# A minibinder against bacterial arsenate reductase

The starting design is a helical minibinder of 66 residues, set against a bacterial arsenate reductase.

Target sequence: MSGQVTIYHNPRCGKSRDTLKLIEDKGISPAIVEYLKEPPSAAELTRILGLLGKRPAEILRKKEAAEAGIDPAGLDDDALIRAMVANPIVIERPIVVTDTKAALGRPPESVLAIL

Starting binder sequence: SIEREFLSLTPEQLARRAAELAESGRISKREAFRLFRKHMRQVPDDERGRKEVREATRIIRRRLGQ

The two are predicted to dock like this:
């Protein structure tokens, strides 16, 4: 059997719900992390970014960041990651993570390549 | 808490739950609508999200007698 599949999920987001459905339709029961209730640690977000091949600013929701007073231009990556885990609403979603890969479910079908 | 519970709900589920809390007297109608609107800001502002918010809004308004 394949390793663990985790989805960082927001039930209010249609793309997040669509992505979860795609995973389940492939017969996979993912670990569901509702990151607004249980934010990742800075270390976990750093690991996820490494798997995505992205800098933290690339998965920052700009409107929500502005509302939270987070300006990515004024922060290095470590500081930005710390701000994002303290304000998890600013993290782009969904993110699907396996032991070795990650993908943003935007569009939802993008995650199929790592399943 | 009510806030944490709401984070796990879809827009429709949240509308129904906020209405239930108001109908049972656990919160006022005013507070139910305030919480509902607060959480609907987290729904994506695209065509699908706007449709979902409209439907959820219709549900809570119908239940609470808007």
């Amino acid at each position: 059997m394949s390793g663990q599949v985790t989805i960082y999920h927001n039930p209010r987001c249609g793309k997040s719900r669509d992505t979860l459905k795609l995973i389940e339709d492939k017969g996979i029961s993912p670990a569901i992390v509702e990151y607004l209730k249980e934010p990742p640690s800075a270390a976990e977000l750093t690991r996820i970014l490494g798997l995505l091949g992205k800098r933290p600013a690339e998965i920052l929701r700009k409107k929500e960041a502005a509302e939270a007073g987070i300006d990515p231009a004024g922060l290095d990556d470590d500081a930005l990651i710390r701000a994002m885990v303290a304000n998890p609403i600013v993290i782009e979603r969904p993110i699907v993570v396996t032991d070795t890969k990650a993908a943003l479910g935007r569009p939802p079908e993008s995650v199929l390549a790592i399943l | 808490s009510i806030e944490r519970e709401f984070l796990s709900l879809t827009p429709e589920q949240l509308a129904r739950r906020a209405a239930e809390l108001a109908e049972s007297g656990r919160i006022s109608k005013r507070e139910a609508f305030r919480l509902f609107r607060k959480h609907m800001r987290q729904v994506p502002d695209d065509e699908r999200g706007r449709k979902e918010v409209r439907e959820a809004t219709r549900i809570i308004r119908r239940r609470l007698g808007q």

The binder's first helix lies along target Glu34, Leu36, Lys37 and Glu38. Binder Leu9, His39, Gln42 and Val43 gather around target Arg12, while the fourth helix meets target Gly14, Arg17 and Asp18. All structures and outcomes here are computed predictions, untested by experiment. Each trial mutates the baseline, meaning the best design so far.

## Trial 1: R48K

R48K: a worse binder, by prediction. Arg48, in the fourth helix, forms a salt bridge with target Asp18 and rests against Gly14, hydrogen bonding to its backbone. Lysine keeps the charge, but the variant cannot be placed reliably, which suggests that the starting interface has little margin.

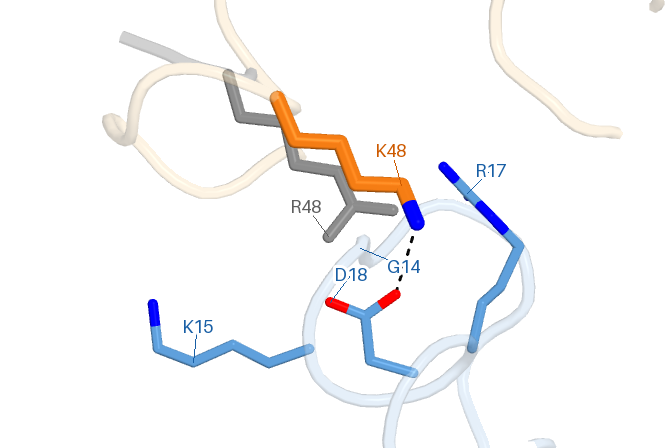
R48K beside target Gly14, Lys15, Arg17 and Asp18, with the old side chain gray, the new one orange and the target blue. These views use one predicted model apiece and draw its polar contacts as dashes; the description keeps to bonds found in a majority of the models.

## Trial 2: E52A

In terms of predicted binding, E52A is a step backward from the baseline. Glu52, also in the fourth helix, pairs with target Arg17. Alanine removes the charge, a likely reason why the binder's position becomes uncertain.

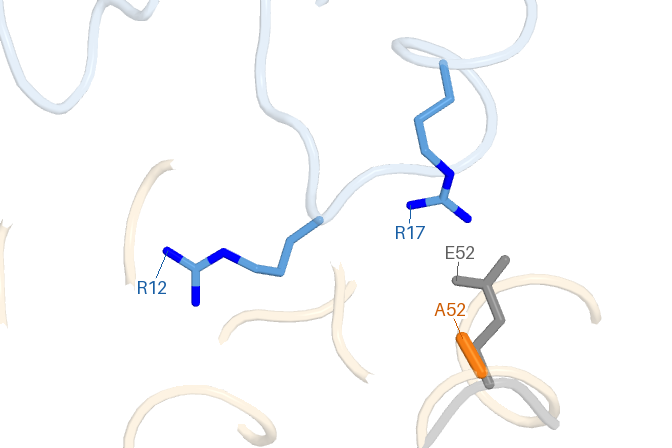
E52A, overlaid on the earlier design's pose, with target Arg12 and Arg17.

## Trial 3: R48Y

For R48Y, the computed binding verdict is unfavorable. Tyrosine puts a neutral ring where arginine offers a positive charge to target Asp18. No dependable pose emerges, so the ring's contacts are unknown.

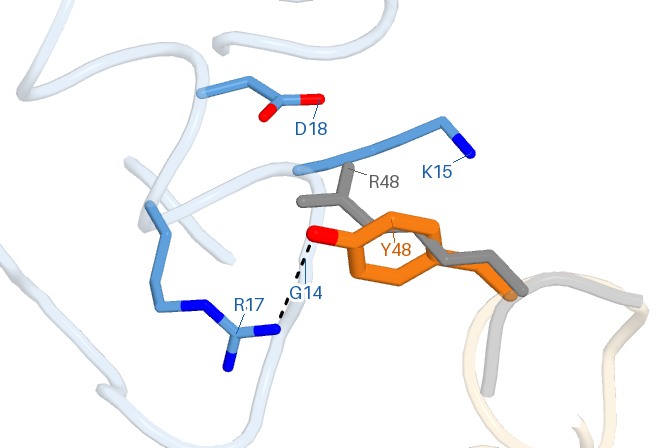
R48Y with target Gly14, Lys15, Arg17 and Asp18.

## Trial 4: R4K

R4K: a weaker predicted binder. In the first helix, Arg4 bridges to target Glu38, lies against Lys37 and hydrogen bonds to its backbone. The lysine variant has no trustworthy placement, perhaps because a single amine cannot serve both partners as arginine's broad guanidinium group does.

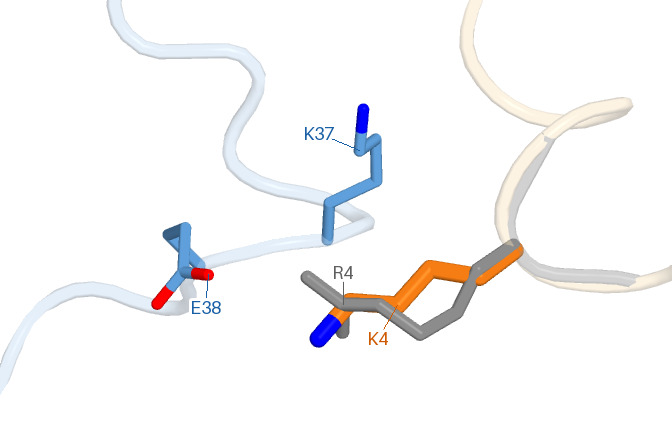
R4K with target Lys37 and Glu38.

## Trial 5: R48H

R48H is expected to lose ground against the baseline. Histidine is shorter than arginine and mostly neutral, making it a doubtful partner for target Asp18. The arrangement of the complex is again unresolved.

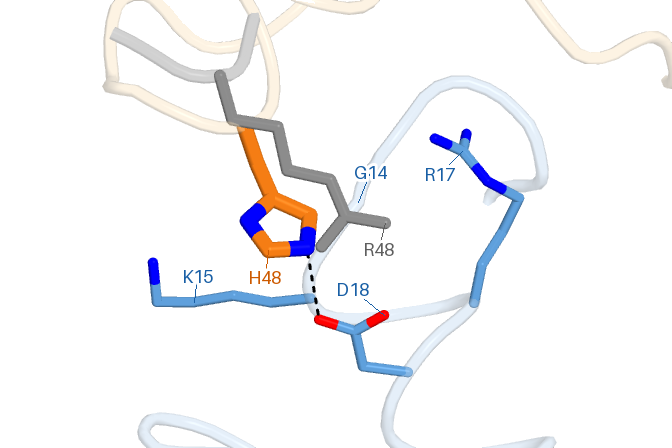
R48H with target Gly14, Lys15, Arg17 and Asp18.

## Trial 6: R48L

Looking at R48L, the modelled verdict is unfavorable. Leucine's side chain can supply neither the salt bridge to target Asp18 nor the hydrogen bond to Gly14, and the binder finds no convincing position.

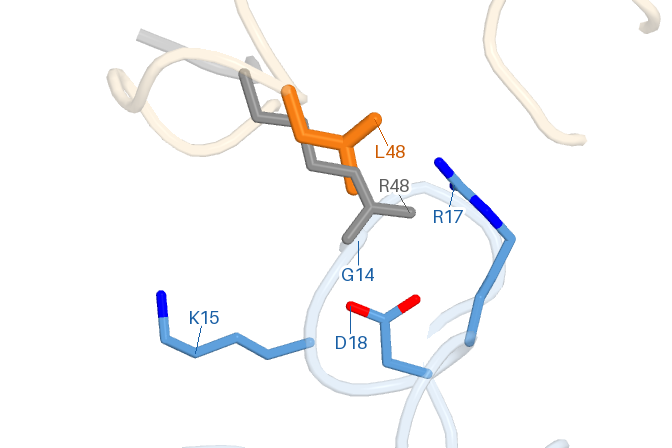
R48L with target Gly14, Lys15, Arg17 and Asp18.

## Trial 7: H39L

H39L: a far better binder, by prediction. His39, in the third helix, lies against target Arg12 and hydrogen bonds to it, whereas leucine only grazes it. Elsewhere, the binder gains hydrogen bonds from the Leu7 backbone to Arg12 and from Gln42 to target Asn10, and Arg41 pairs with target Glu67.

The benefit seems indirect: removing histidine may let Arg12 settle better among its other partners. H39L joins the baseline.

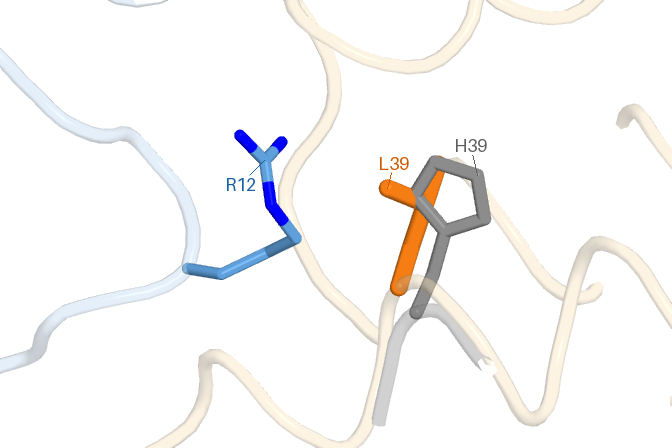
H39L with target Arg12.

## Trial 8: S8D

In predicted binding, S8D is neither a gain nor a loss. Ser8, in the first helix, hydrogen bonds to target Glu34 and Lys37. Aspartate makes a salt bridge with Lys37 but sits near the negative Glu34, so attraction and repulsion plausibly cancel. Serine stays.

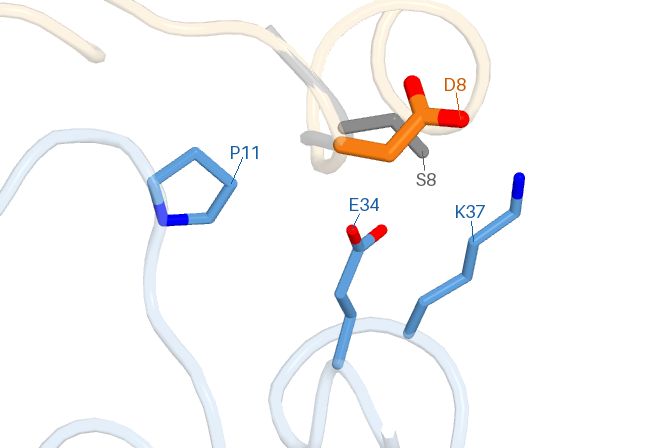
S8D with target Pro11, Glu34 and Lys37.

## Trial 9: L9Q

The computed verdict on L9Q is strongly unfavorable. Loop residue Leu9 hydrogen bonds to target Arg12 through its backbone, which glutamine could also do, yet the variant cannot be placed with confidence. The contacts do not explain this; the hydrophobic side chain may hold the binder's own loop in shape.

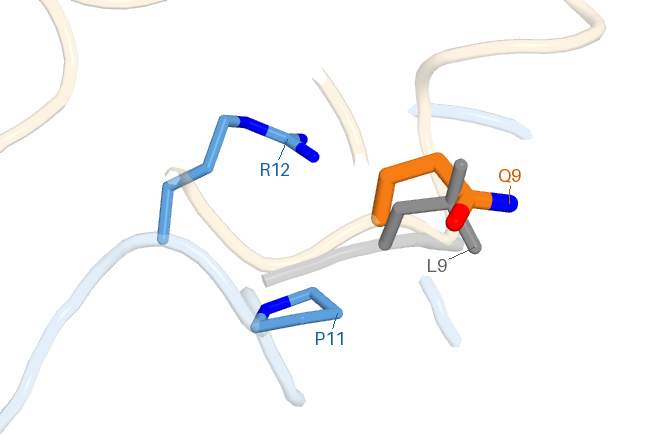
L9Q with target Pro11 and Arg12.

## Trial 10: P44D

P44D: a much better predicted binder. Pro44, in the loop after the third helix, rests against target Cys13. Aspartate instead forms salt bridges with target Lys15, Arg93 and Arg106, a positive cluster well suited to a carboxylate. Binder Asp46 also pairs with Lys15, and Met40 comes against Arg12.

This charge matching probably drives the gain. The baseline now carries H39L and P44D.

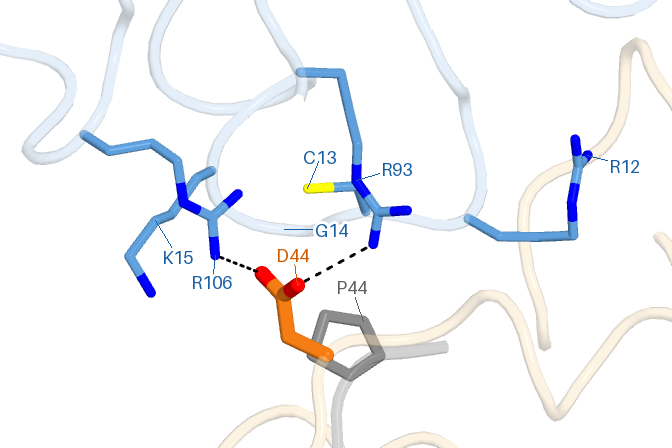
P44D with target Arg12, Cys13, Gly14, Lys15, Arg93 and Arg106.

## Trial 11: L7N

In terms of modelled binding, L7N is a long step backward. Leu7, in the first helix, nestles against target Leu36 and Lys37. The polar asparagine keeps the backbone hydrogen bond to Arg12 but loses that packing. Binder Arg4 and Ser8 lose their hydrogen bonds to Lys37, and Met40 leaves Arg12.

New contacts, including a salt bridge from binder Asp45 to target Lys63, do not compensate. Leucine appears to anchor this helix.

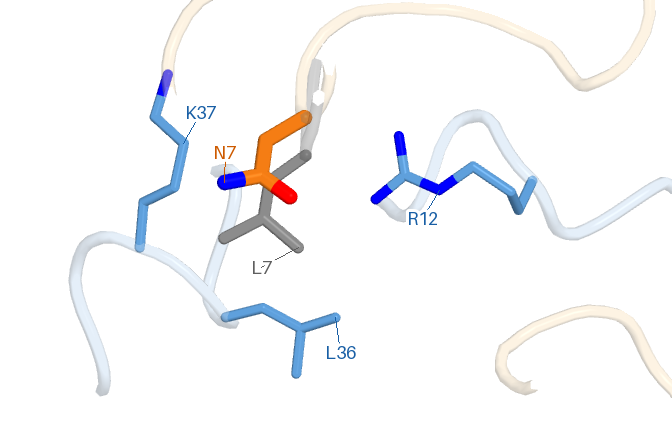
L7N with target Arg12, Leu36 and Lys37.

## Trial 12: R48K

Looking at R48K on the current baseline, the predicted verdict is neutral. Lysine gives up the contact with target Gly14 but keeps the Asp18 salt bridge, still near the like-charged Arg17. The same mutation hurts the starting design, so the interface with H39L and P44D seems more forgiving here. Arg48 is retained.

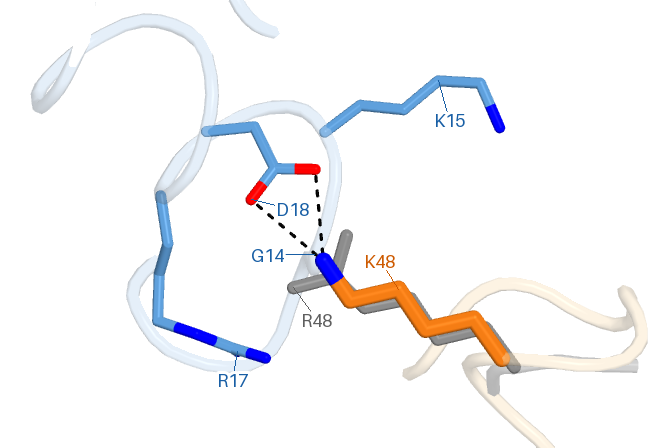
R48K with target Gly14, Lys15, Arg17 and Asp18.

## Trial 13: E52S

E52S: a far worse binder, as modelled. Serine is short and uncharged, and replaces the salt bridge to target Arg17 with no lasting contact. Binder Met40 and Gln42 also lose their packing against Arg12, and Asp44 parts from Lys15. Together with E52A, this suggests that the glutamate steadies the wider interface.

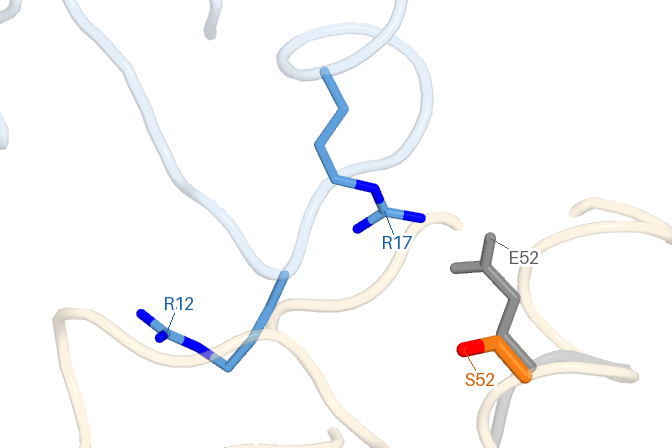
E52S with target Arg12 and Arg17.

## Trial 14: V43A

V43A is a step down from the baseline in predicted binding. Like valine, alanine in this loop touches target Arg12, but its neighbors rearrange. Binder Gln42 now bonds to Asn10 through its backbone instead of its side chain, and Asp44 trades Lys15 for contacts with Cys13 and the Gly14 backbone. Valine's bulk may keep the loop aligned.

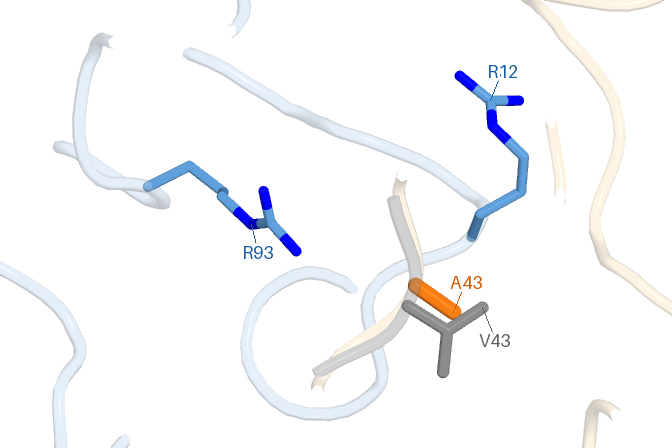
V43A with target Arg12 and Arg93.

## Trial 15: L7M

For L7M, the computed verdict is unfavorable. Methionine preserves the packing against target Leu36 and Lys37 and the backbone bond to Arg12, although binder Asp44 loses its salt bridge to Lys15. The local contacts offer no explanation; branched leucine may simply seat the helix more firmly than flexible methionine.

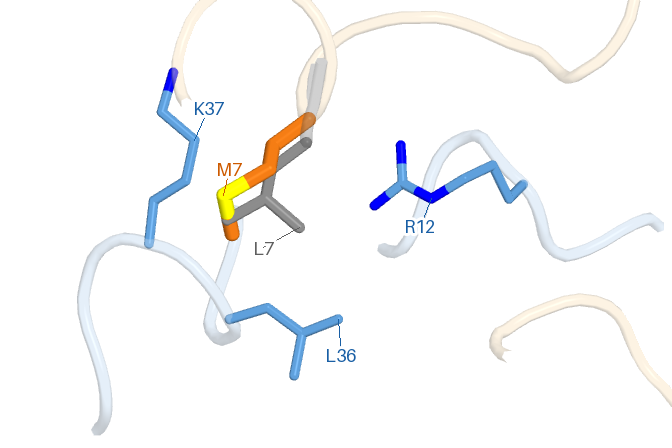
L7M with target Arg12, Leu36 and Lys37.

## Trial 16: Q42M

Q42M: a much weaker predicted binder. Gln42, in the third helix, hydrogen bonds to target Asn10 and Arg12 while lying against Arg12 and Ile89. Methionine keeps that packing and a backbone bond to Arg93, and adds contact with Leu36. However, the side-chain hydrogen bonds disappear, as does the bridge from binder Asp44 to Lys15. Extra hydrophobic contact seems a poor substitute for the amide.

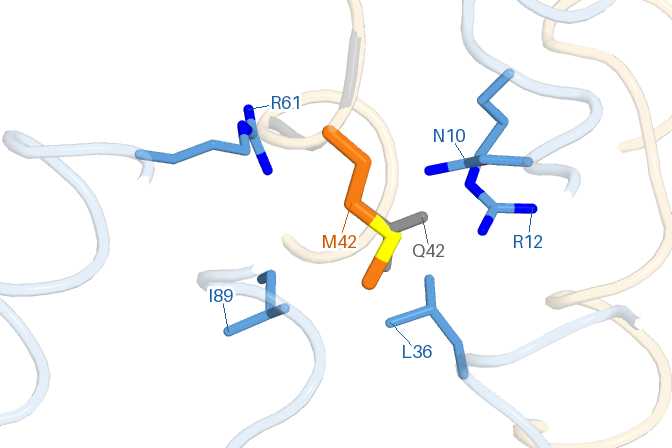
Q42M with target Asn10, Arg12, Leu36, Arg61 and Ile89.

## Trial 17: D46E

In expected binding, D46E is level with the baseline. Either acid pairs with target Lys15 from this loop position, so the added length appears to matter little. Asp46 stays.

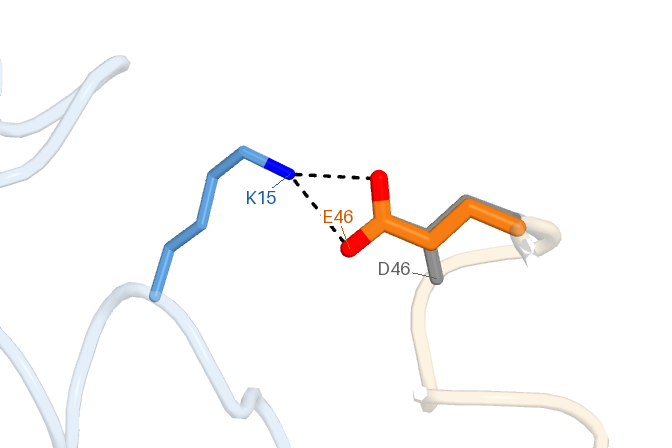
D46E with target Lys15.

## Trial 18: L14I

The modelled verdict on L14I is neutral. Leu14, in the second helix, only brushes target Arg12. Isoleucine makes fuller contact, but binder Met40 loses its own, apparently an even exchange. The mutation is not carried forward.

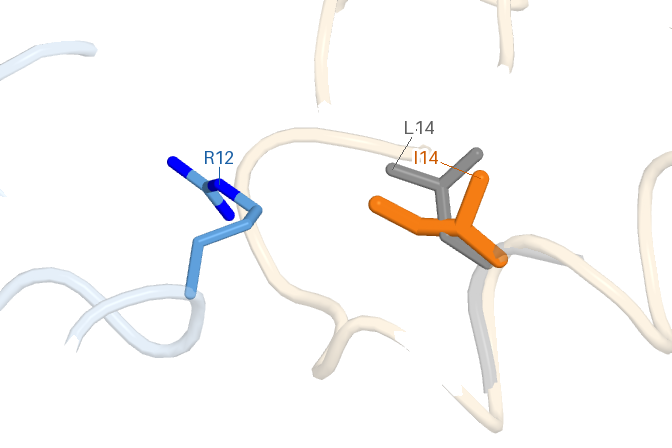
L14I with target Arg12.

## The final design

The best design overall combines H39L and P44D. It is predicted to bind far better than the start, with a confidently modelled interface.

Final binder sequence: SIEREFLSLTPEQLARRAAELAESGRISKREAFRLFRKLMRQVDDDERGRKEVREATRIIRRRLGQ

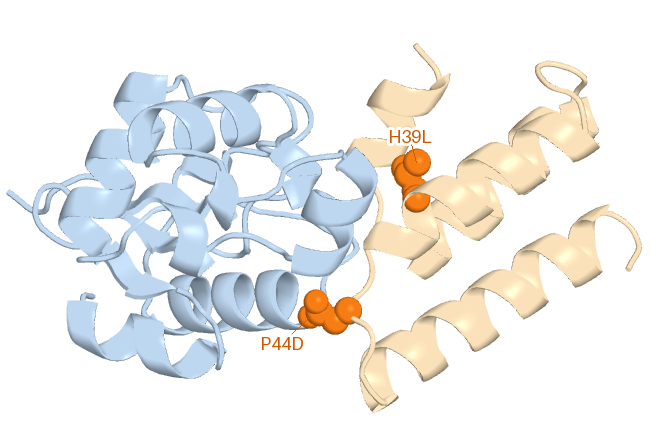
The whole final complex, with the target pale blue, the binder pale orange and the side chains that differ from the start as orange spheres.

## What this target wants from a binder

The predictions favor enclosing target Arg12, with hydrogen bonds from the backbones of binder Phe6, Leu7 and Leu9 and packing from Pro11, Leu39, Met40 and Val43. Leucine is preferred to histidine at 39, and valine to alanine at 43. Position 42 favors glutamine, whose amide reaches target Asn10 and Arg12.

Around that center, they favor matched charges: aspartate at binder position 44 for target Lys15, Arg93 and Arg106, either acid at 46 for Lys15, and glutamate at 52 for Arg17. Position 48 suits a positive residue facing Asp18, with arginine the safer choice. The first helix does best with arginine at 4, reaching target Lys37 and Glu38, and leucine at 7, against Leu36 and Lys37. Positions 8 and 14 tolerate the alternatives tried.

The changes to avoid, by these predictions, are polar replacements for Leu7 or Leu9, loss of the amide at 42, and loss of charge at 48 or 52. Even conservative swaps such as R4K and L7M can carry a predicted cost.